The target is a DUF1934 domain-containing protein from Sporomusaceae, and the sequence here may be just one domain of it. The site is a largely hydrophobic stretch of beta strands, bordered by loops and a small helical segment. Every structure and binding effect described here comes from computation, with nothing measured.

Target sequence: MIDIVITIIGTQKDEKGEESRIECTTKGRYYERNNIRYIVYKDSEISGIEGVTTMLKVYDRHVVLVRTGSVDHKQEFLLGEKSYSMYHTPYGTMQMSILTNSLNMALTSTIGTITIEYELEINGQWQSANTLSISIQEESISGH

Starting design, a 77-residue minibinder: SKREEVVRPAKLILLIFAAEKGEFYAALNREEYDELVDARFEFVKEEARKIDPDISDEEIREILREAMRELRKELKQ

The two are predicted to dock like this:
Amino acid sequence: MIDIVITIIGTQKDEKGEESRIECTTKGRYYERNNIRYIVYKDSEISGIEGVTTMLKVYDRHVVLVRTGSVDHKQEFLLGEKSYSMYHTPYGTMQMSILTNSLNMALTSTIGTITIEYELEINGQWQSANTLSISIQEESISGH
Amino acid sequence: SKREEVVRPAKLILLIFAAEKGEFYAALNREEYDELVDARFEFVKEEARKIDPDISDEEIREILREAMRELRKELKQ
């Protein structure tokens, strides 16, 4: 496992055209196993929810985002496809779907950027057009 | 009670939106706060009326406001 610095930029545009943006920098862990890249970090700086861990599994042509803790959710980002999933929370479950419009993966070992553009539906209702950008680099040892 | 049973789906909706859209923890003025309640009302309305067919729209909004306050307390430091 390698210690990394992760910069996450999320944007959302709703049906009224109103945009929101979240940017945070956090520490995480990187590892590779069976040709899959894993990026692990705590989600509190993005969502504000304590006790949620996010794992990003980066495959050759798709990405899986797994959240565990206060919520449990597995999102698959398959370019050009609608993917259904279930949110599990202490208060119940809800169906979600994601249509992935763009998937750009430019990772070289422990450095690079993944950018995902997708449309979000919750309980069958369209919510927003989203962008998720995740940039990683190895944590600096000297000079910082 | 029927009110307490509606709080649960209200918290479900608010938590999912916080996780996916980050809206829950932003500092909000009163107008933004009311807009968030209105936006989540539609998701809660159908579930609330399955539990209590006679529940009013204003009572659902009051439950959403209460659930939001409780979740911020439960999920923050």

The binder's first helix makes most of the starting interface. Its L12, L15, I16 and F17 cover a surface that includes target I49, V71, Y87, T89, M94 and I122, while its E20 forms a salt bridge with target R67 and a hydrogen bond with Y87. Binder R8 and K11, together with L71 and E74 from helix 3, gather around Y91 in a target loop. Helix 2 contributes F43 beside target Q125 and Q127. Each trial starts from the best design so far and is compared with it.

Trial 1, R8T in helix 1, is strongly disfavored by the calculation. The arginine lies against target Y91 and hydrogen bonds to the backbone of P90 and Y91, whereas the variant cannot be placed reliably. Threonine is probably too short to reach that loop, and its branched side chain is less suited to a helix.

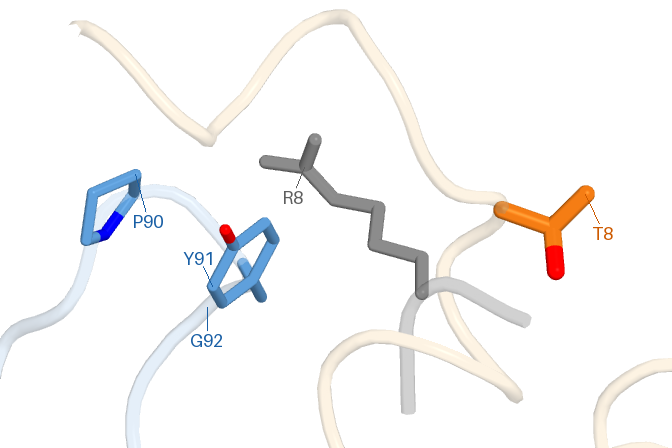
R8T laid onto the earlier pose, with the old side chain in gray, the new one in orange, and target P90, Y91 and G92 in blue. These views use one predicted model apiece and draw its polar contacts as dashes; the discussion ignores those that don't recur across predictions.

Trial 2 makes L15Y in helix 1, for a large predicted gain. Tyrosine keeps the leucine's contacts with target I49, V71, T89 and Y91 and adds P90, so the broader ring plausibly covers this patch more fully. Nearby, binder I16 picks up target T89 and binder A19 trades Y87 for I49, while binder L75 loses a backbone hydrogen bond to target E50. Y15 is carried forward.

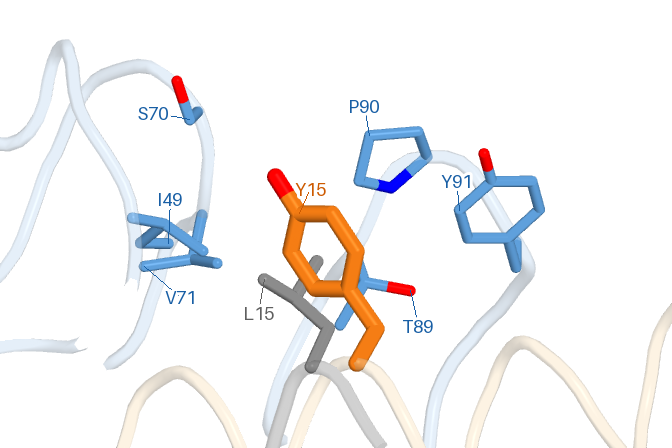
L15Y with target I49, V71, T89, P90 and Y91.

In trial 3, K21N is predicted to destabilize the complex greatly. This lysine, at the end of helix 1, touches target Q12 and hydrogen bonds to S128. The shorter asparagine might fail to span that gap, but the variant has no dependable pose in which to check.

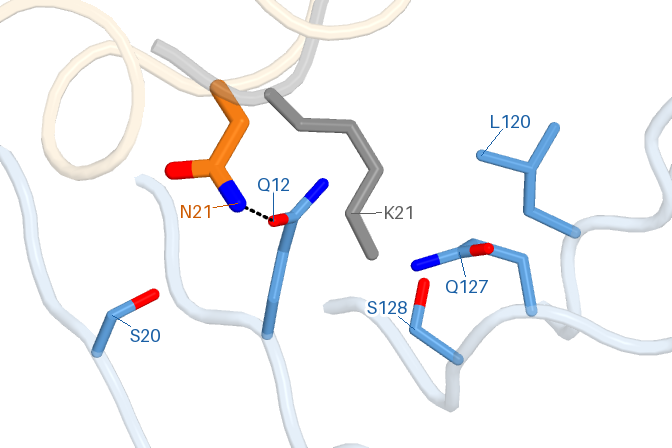
K21N with target Q12, S20, L120, Q127 and S128.

Trial 4 puts A39R into helix 2 and gives a large predicted loss. Neither residue holds a lasting contact with the target. Elsewhere, binder F24 gains target S47 and binder I16 loses T89, small shifts that do not explain so large an effect.

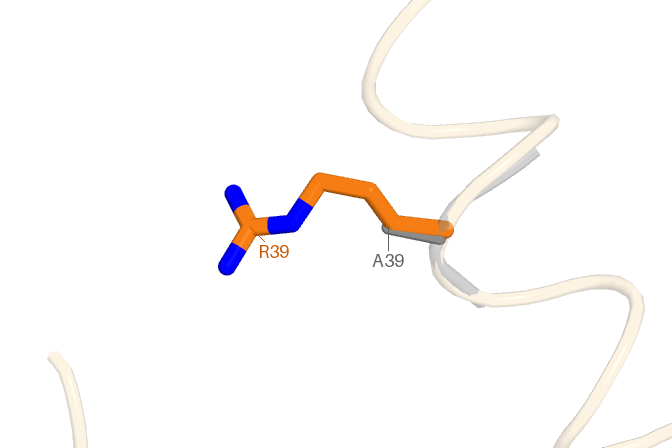
A39R, with the old binder laid onto the new pose and no target residue close enough to draw.

With I13V + F17R + K21Y + E74K in trial 5, the design is far less likely to bind, by the model. All four original residues touch the target: I13 meets M94, F17 meets I122 and Q127, K21 meets Q12 and S128, and E74 hydrogen bonds to Y91. No trustworthy pose remains. Putting a charge against hydrophobic I122 is one possible cause, but the four effects cannot be separated.

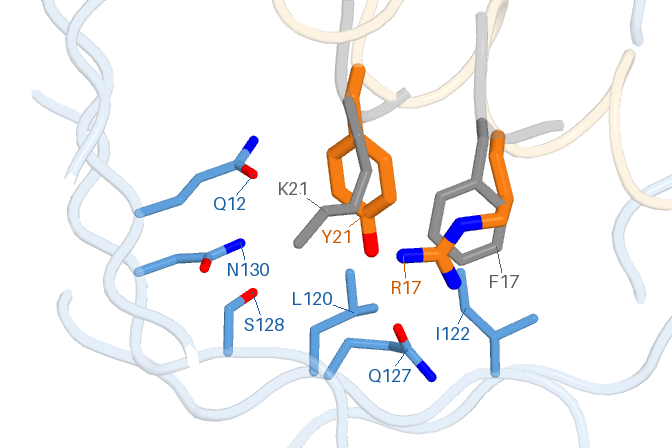
K21Y and F17R laid onto the earlier pose, with target Q12, L120, I122, Q127 and S128.

Trial 6, P9M + K21N + F24N + F43L, is predicted to be beneficial. In helix 2, F43 lies against target I122, N123 and Q125. Leucine keeps I122 and Q125, exchanges N123 for Q127 and adds a backbone hydrogen bond to Q125, while binder E47 now hydrogen bonds to N123. Binder N21 retains target Q12 without the bond to S128, and positions 9 and 24 make no persistent contact before or after. Along helix 1, A18 and E20 gain packing against target I49 and R67, respectively, as I16 loses T89 and A19 loses I49.

All four substitutions are carried forward, though this trial cannot credit any one of them. K21N alone is a large predicted loss in trial 3, so its effect apparently depends on the accompanying changes or is outweighed by them.

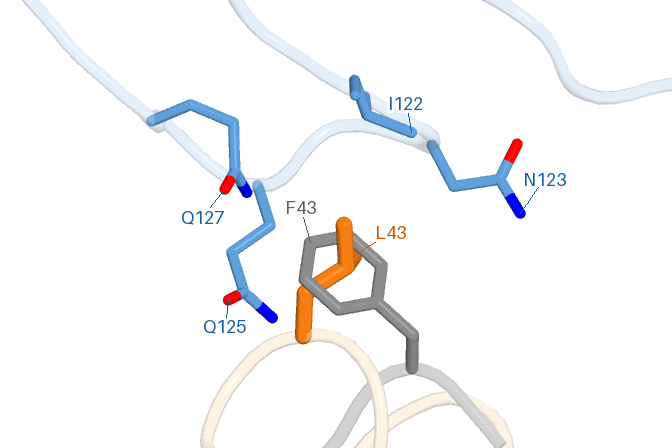
F43L with target I122, N123, Q125 and Q127.

Trial 7 combines Y15F + A18F + D38Q + E74L, which the calculation heavily disfavors. The set removes the hydroxyl from Y15 and the E74 carboxylate that hydrogen bonds to target Y91. It also puts a bulky ring at position 18, where alanine sits close against target G48 and I49. Binder D38 has no regular contact to lose. Crowding and lost polar groups could both contribute, but the variant's placement is too uncertain to tell.

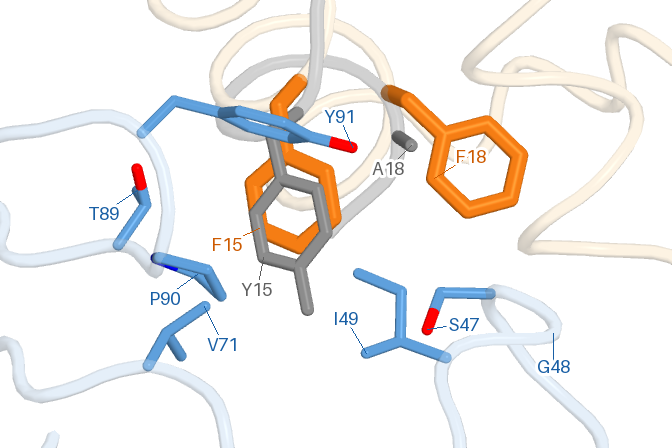
Y15F and A18F with target G48, I49, V71, T89, P90 and Y91.

F17Y + E42D + L71D + L75F, in trial 8, is predicted to be severely deleterious. Beforehand, binder F17 rests on target I122 and Q127, E42 grazes Q125, and the helix 3 leucines L71 and L75 cover Y91 and I49, respectively. Afterward, no convincing pose emerges. Aspartate seems a poor replacement for a leucine lying on an aromatic ring, although the other changes may share the blame.

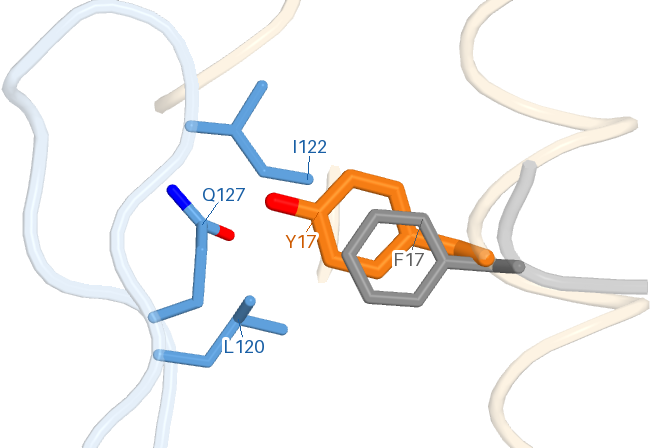
F17Y laid onto the earlier pose, with target L120, I122 and Q127.

Trial 9 applies A39R to the updated design, and it is predicted to be neutral. Where alanine has no stable contact, arginine just brushes target D14, E18 and S20, without a steady salt bridge to either acid. Binder E47 also gains target M94. The contrast with trial 4 suggests that the surrounding sequence matters. A39 stays.

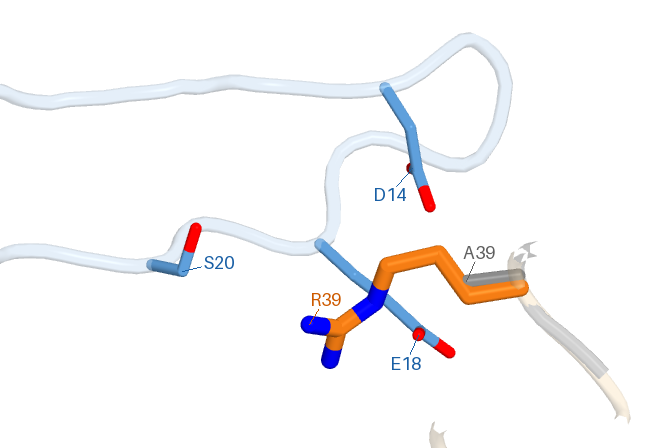
A39R with target D14, E18 and S20.

Trial 10, R8Y + L12T + G22R + L43T, brings a predicted loss. Tyrosine at 8 still lies on target Y91, and arginine at loop position 22 packs against target I22, C24 and I46, where glycine has only glancing contacts. Binder T12 hydrogen bonds to the backbone of target Y91 and G92 but gives up packing on T89 and Y91. Likewise, binder T43 hydrogen bonds to target Q127 but leaves I122 and Q125. The backbone bond from binder A18 to target G48 also goes. One reading is that the new polar contacts do not repay the lost hydrophobic cover, though no substitution is isolated.

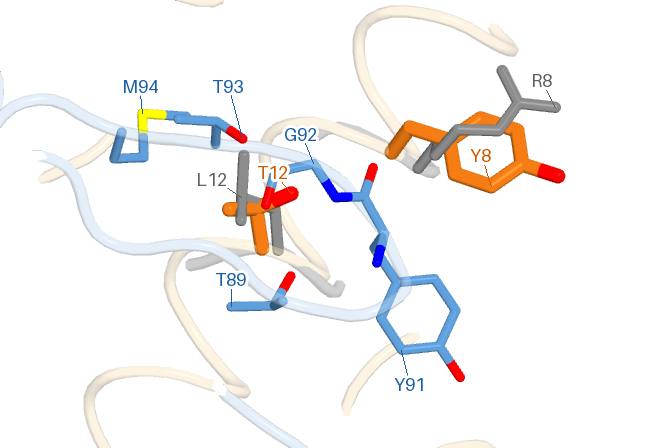
L12T and R8Y with target T89, Y91, G92, T93 and M94.

Trial 11 is the reversion L43F, which is predicted to destabilize the complex. Phenylalanine touches target I122, Q125 and Q127 and even adds M94, but the backbone hydrogen bond to Q125 disappears and binder L12 loses target T93. This isolates one change from trial 6 and supports leucine, perhaps because the smaller side chain lets helix 2 seat better.

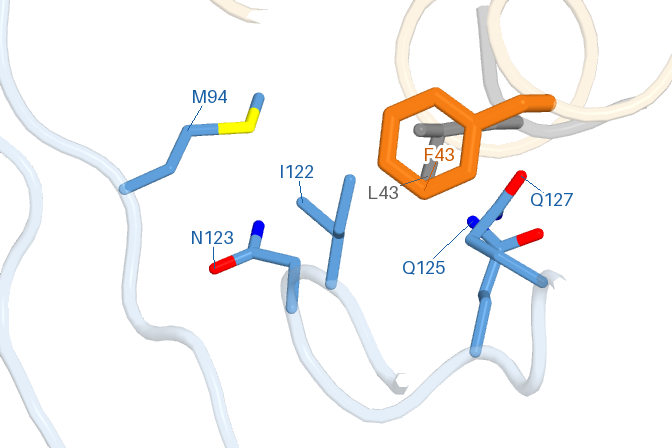
L43F with target M94, I122, N123, Q125 and Q127.

In trial 12, K73E leaves the prediction essentially unchanged. This helix 3 position has no sustained target contact with either side chain, which probably explains why it tolerates a charge reversal. The substitution is not kept.

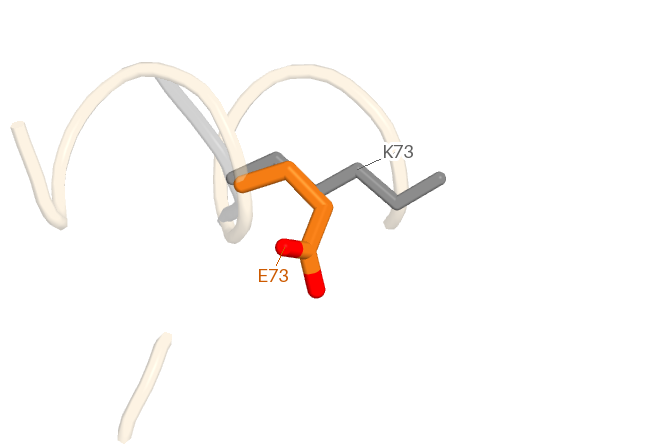
K73E, with no target residue near enough to be shown.

Trial 13, L12M, is neither favored nor disfavored by the calculation. Methionine keeps target Y91, G92, T93 and M94 but drops T89, which binder I16 picks up. Binder L43 loses its backbone bond to target Q125, so that bond alone is unlikely to explain trial 11. A similarly sized hydrophobic residue seems to do the same job at position 12, and leucine remains.

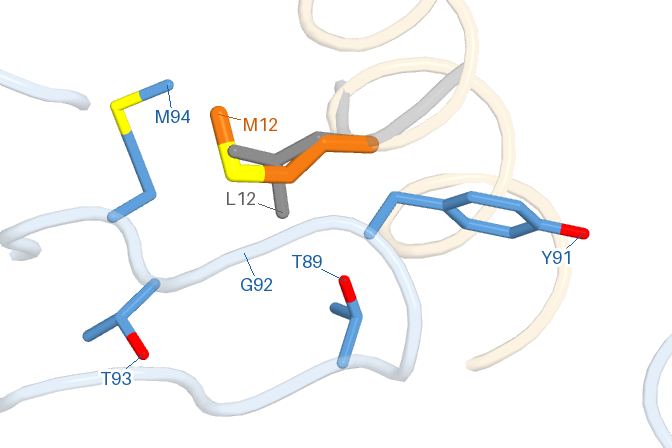
L12M with target T89, Y91, G92, T93 and M94.

Trial 14 introduces K11E in helix 1, making the design much less likely to bind, by the model. Lysine lies against target Y91, whereas glutamate finds no lasting partner and the binder adopts a different pose. Lysine's long aliphatic stem and positive tip both suit an aromatic face, and a shorter, negative side chain presumably cannot stand in.

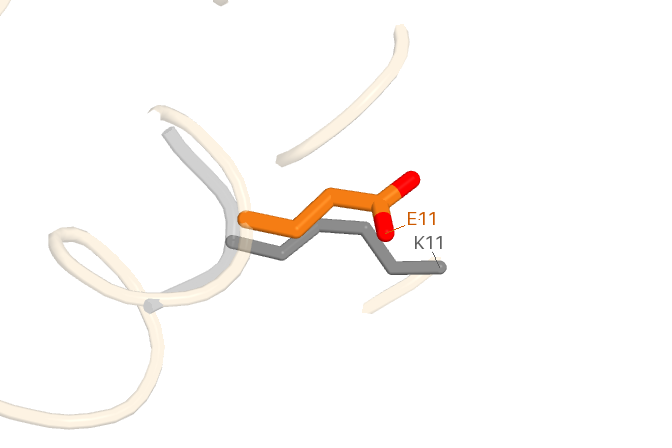
K11E, with the old binder laid onto the new pose and no target residue within drawing range.

For I16M in trial 15, the predicted effect is neutral. Isoleucine contacts target Y87 and M94, while methionine keeps only Y87. Binder A19 gains target I49 and a backbone hydrogen bond to S47, but binder N21 and L43 lose their packing on Q12 and Q125, respectively. These changes may roughly cancel, and I16 is retained.

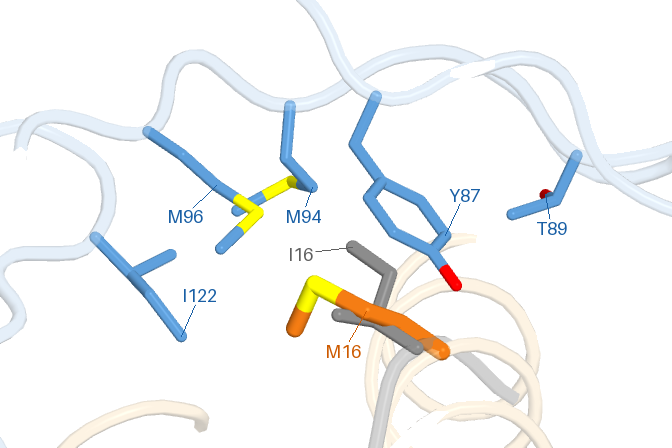
I16M with target Y87, T89, M94, M96 and I122.

Trial 16, E74H in helix 3, yields no clear predicted gain or loss. The hydrogen bond to target Y91 goes without replacement, and binder L43 loses target Q127. That bond therefore looks dispensable in this design, although E74 stays.

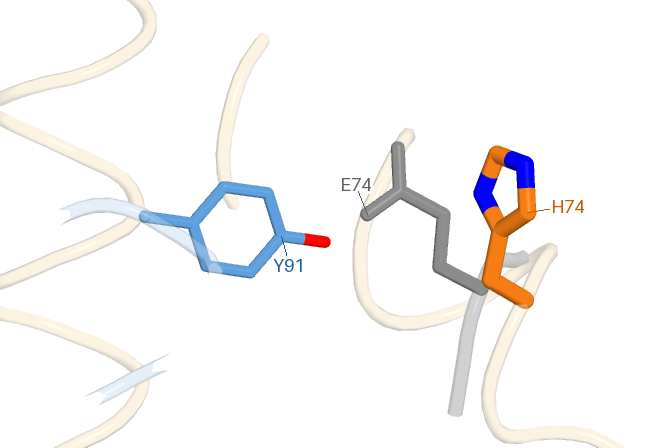
E74H with target Y91.

Trial 17 makes A19L in helix 1 and is predicted to stabilize the complex. Alanine only skims target S47, I49, R67, V71 and Y87. Leucine settles against I49, R67 and V71 and adds a backbone hydrogen bond to R67, apparently filling space that a methyl group leaves open. Binder F17, E20 and N24 gain target L120, M96 and S47, respectively, while binder A18 lets go of G48 and I49 and binder E20 loses its packing on R67 but keeps the salt bridge. L19 joins the best design so far.

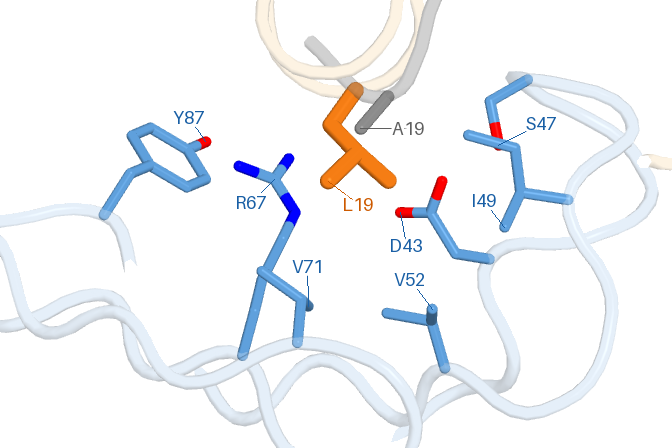
A19L with target S47, I49, V52, R67, V71 and Y87.

Trial 18 tests A39R alongside L19, with no appreciable predicted change. Alanine has no steady partner, and arginine makes only fleeting contact with target D14, E18, E19 and S20. Merely bringing a positive charge near this acidic stretch seems insufficient, so alanine remains.

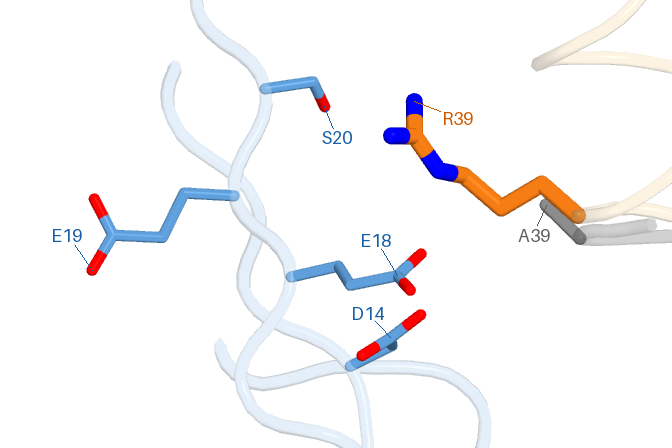
A39R with target D14, E18, E19 and S20.

In trial 19, N24I in the loop after helix 1 is disfavored by the calculation. Asparagine rests against target S47, which isoleucine hardly reaches, and binder L12 loses target T93. A branched hydrophobic residue may fit this loop and its polar neighbor less well, so N24 stays.

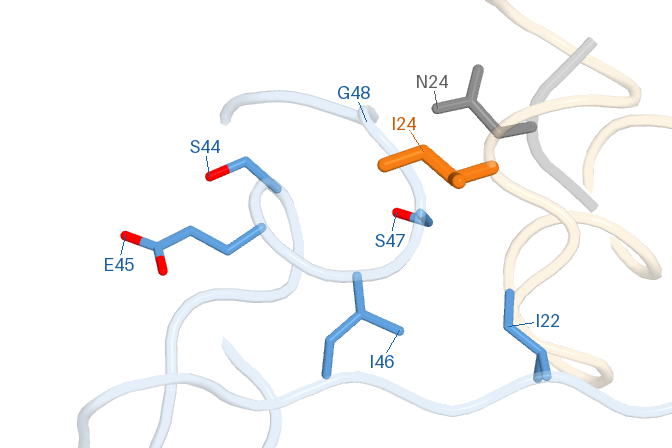
N24I with target I22, I46, S47 and G48.

The best design overall comes from trial 17 and carries P9M + L15Y + A19L + K21N + F24N + F43L. It represents a large predicted gain over the start, and its interface is modelled with confidence.

Final sequence: SKREEVVRMAKLILYIFALENGENYAALNREEYDELVDARFELVKEEARKIDPDISDEEIREILREAMRELRKELKQ

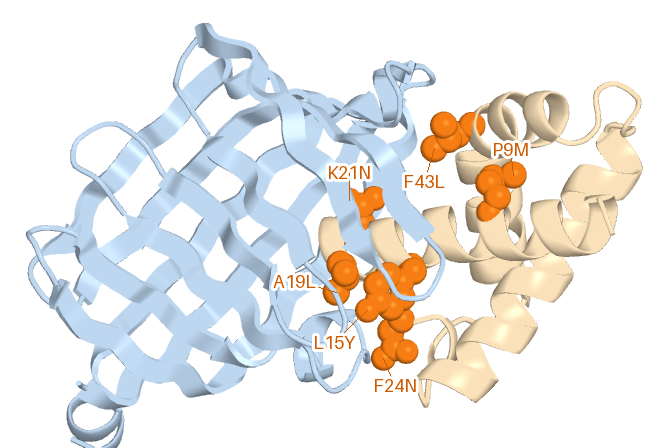
The whole final complex, with the target in pale blue, the binder in pale orange and the side chains that differ from the start as orange spheres.

Against this target, the predictions favor a helix with a well-filled hydrophobic face. The clearest preferences are tyrosine at binder position 15, spanning target I49, V71 and T89 through Y91, and leucine at 19, against I49, R67 and V71. On helix 2, leucine is preferred over phenylalanine at 43, beside target I122, Q125 and Q127. Binder L12 and I16 supply aliphatic packing, and methionine is tolerated at either. Binder F17 on target L120 and I122, and binder E20 paired with R67 and Y87, also carry the modelled interface, though neither is tested on its own.

At the edges, the predictions favor long, positive side chains at binder positions 8 and 11 beside target Y91, and asparagine over isoleucine at 24. They argue against threonine at 8, glutamate at 11 and, more tentatively, polar replacements for the packing residues at 12, 17, 43 and 71. Positions 73 and 74 appear more forgiving, while arginine at 39 offers no predicted benefit in any background tried.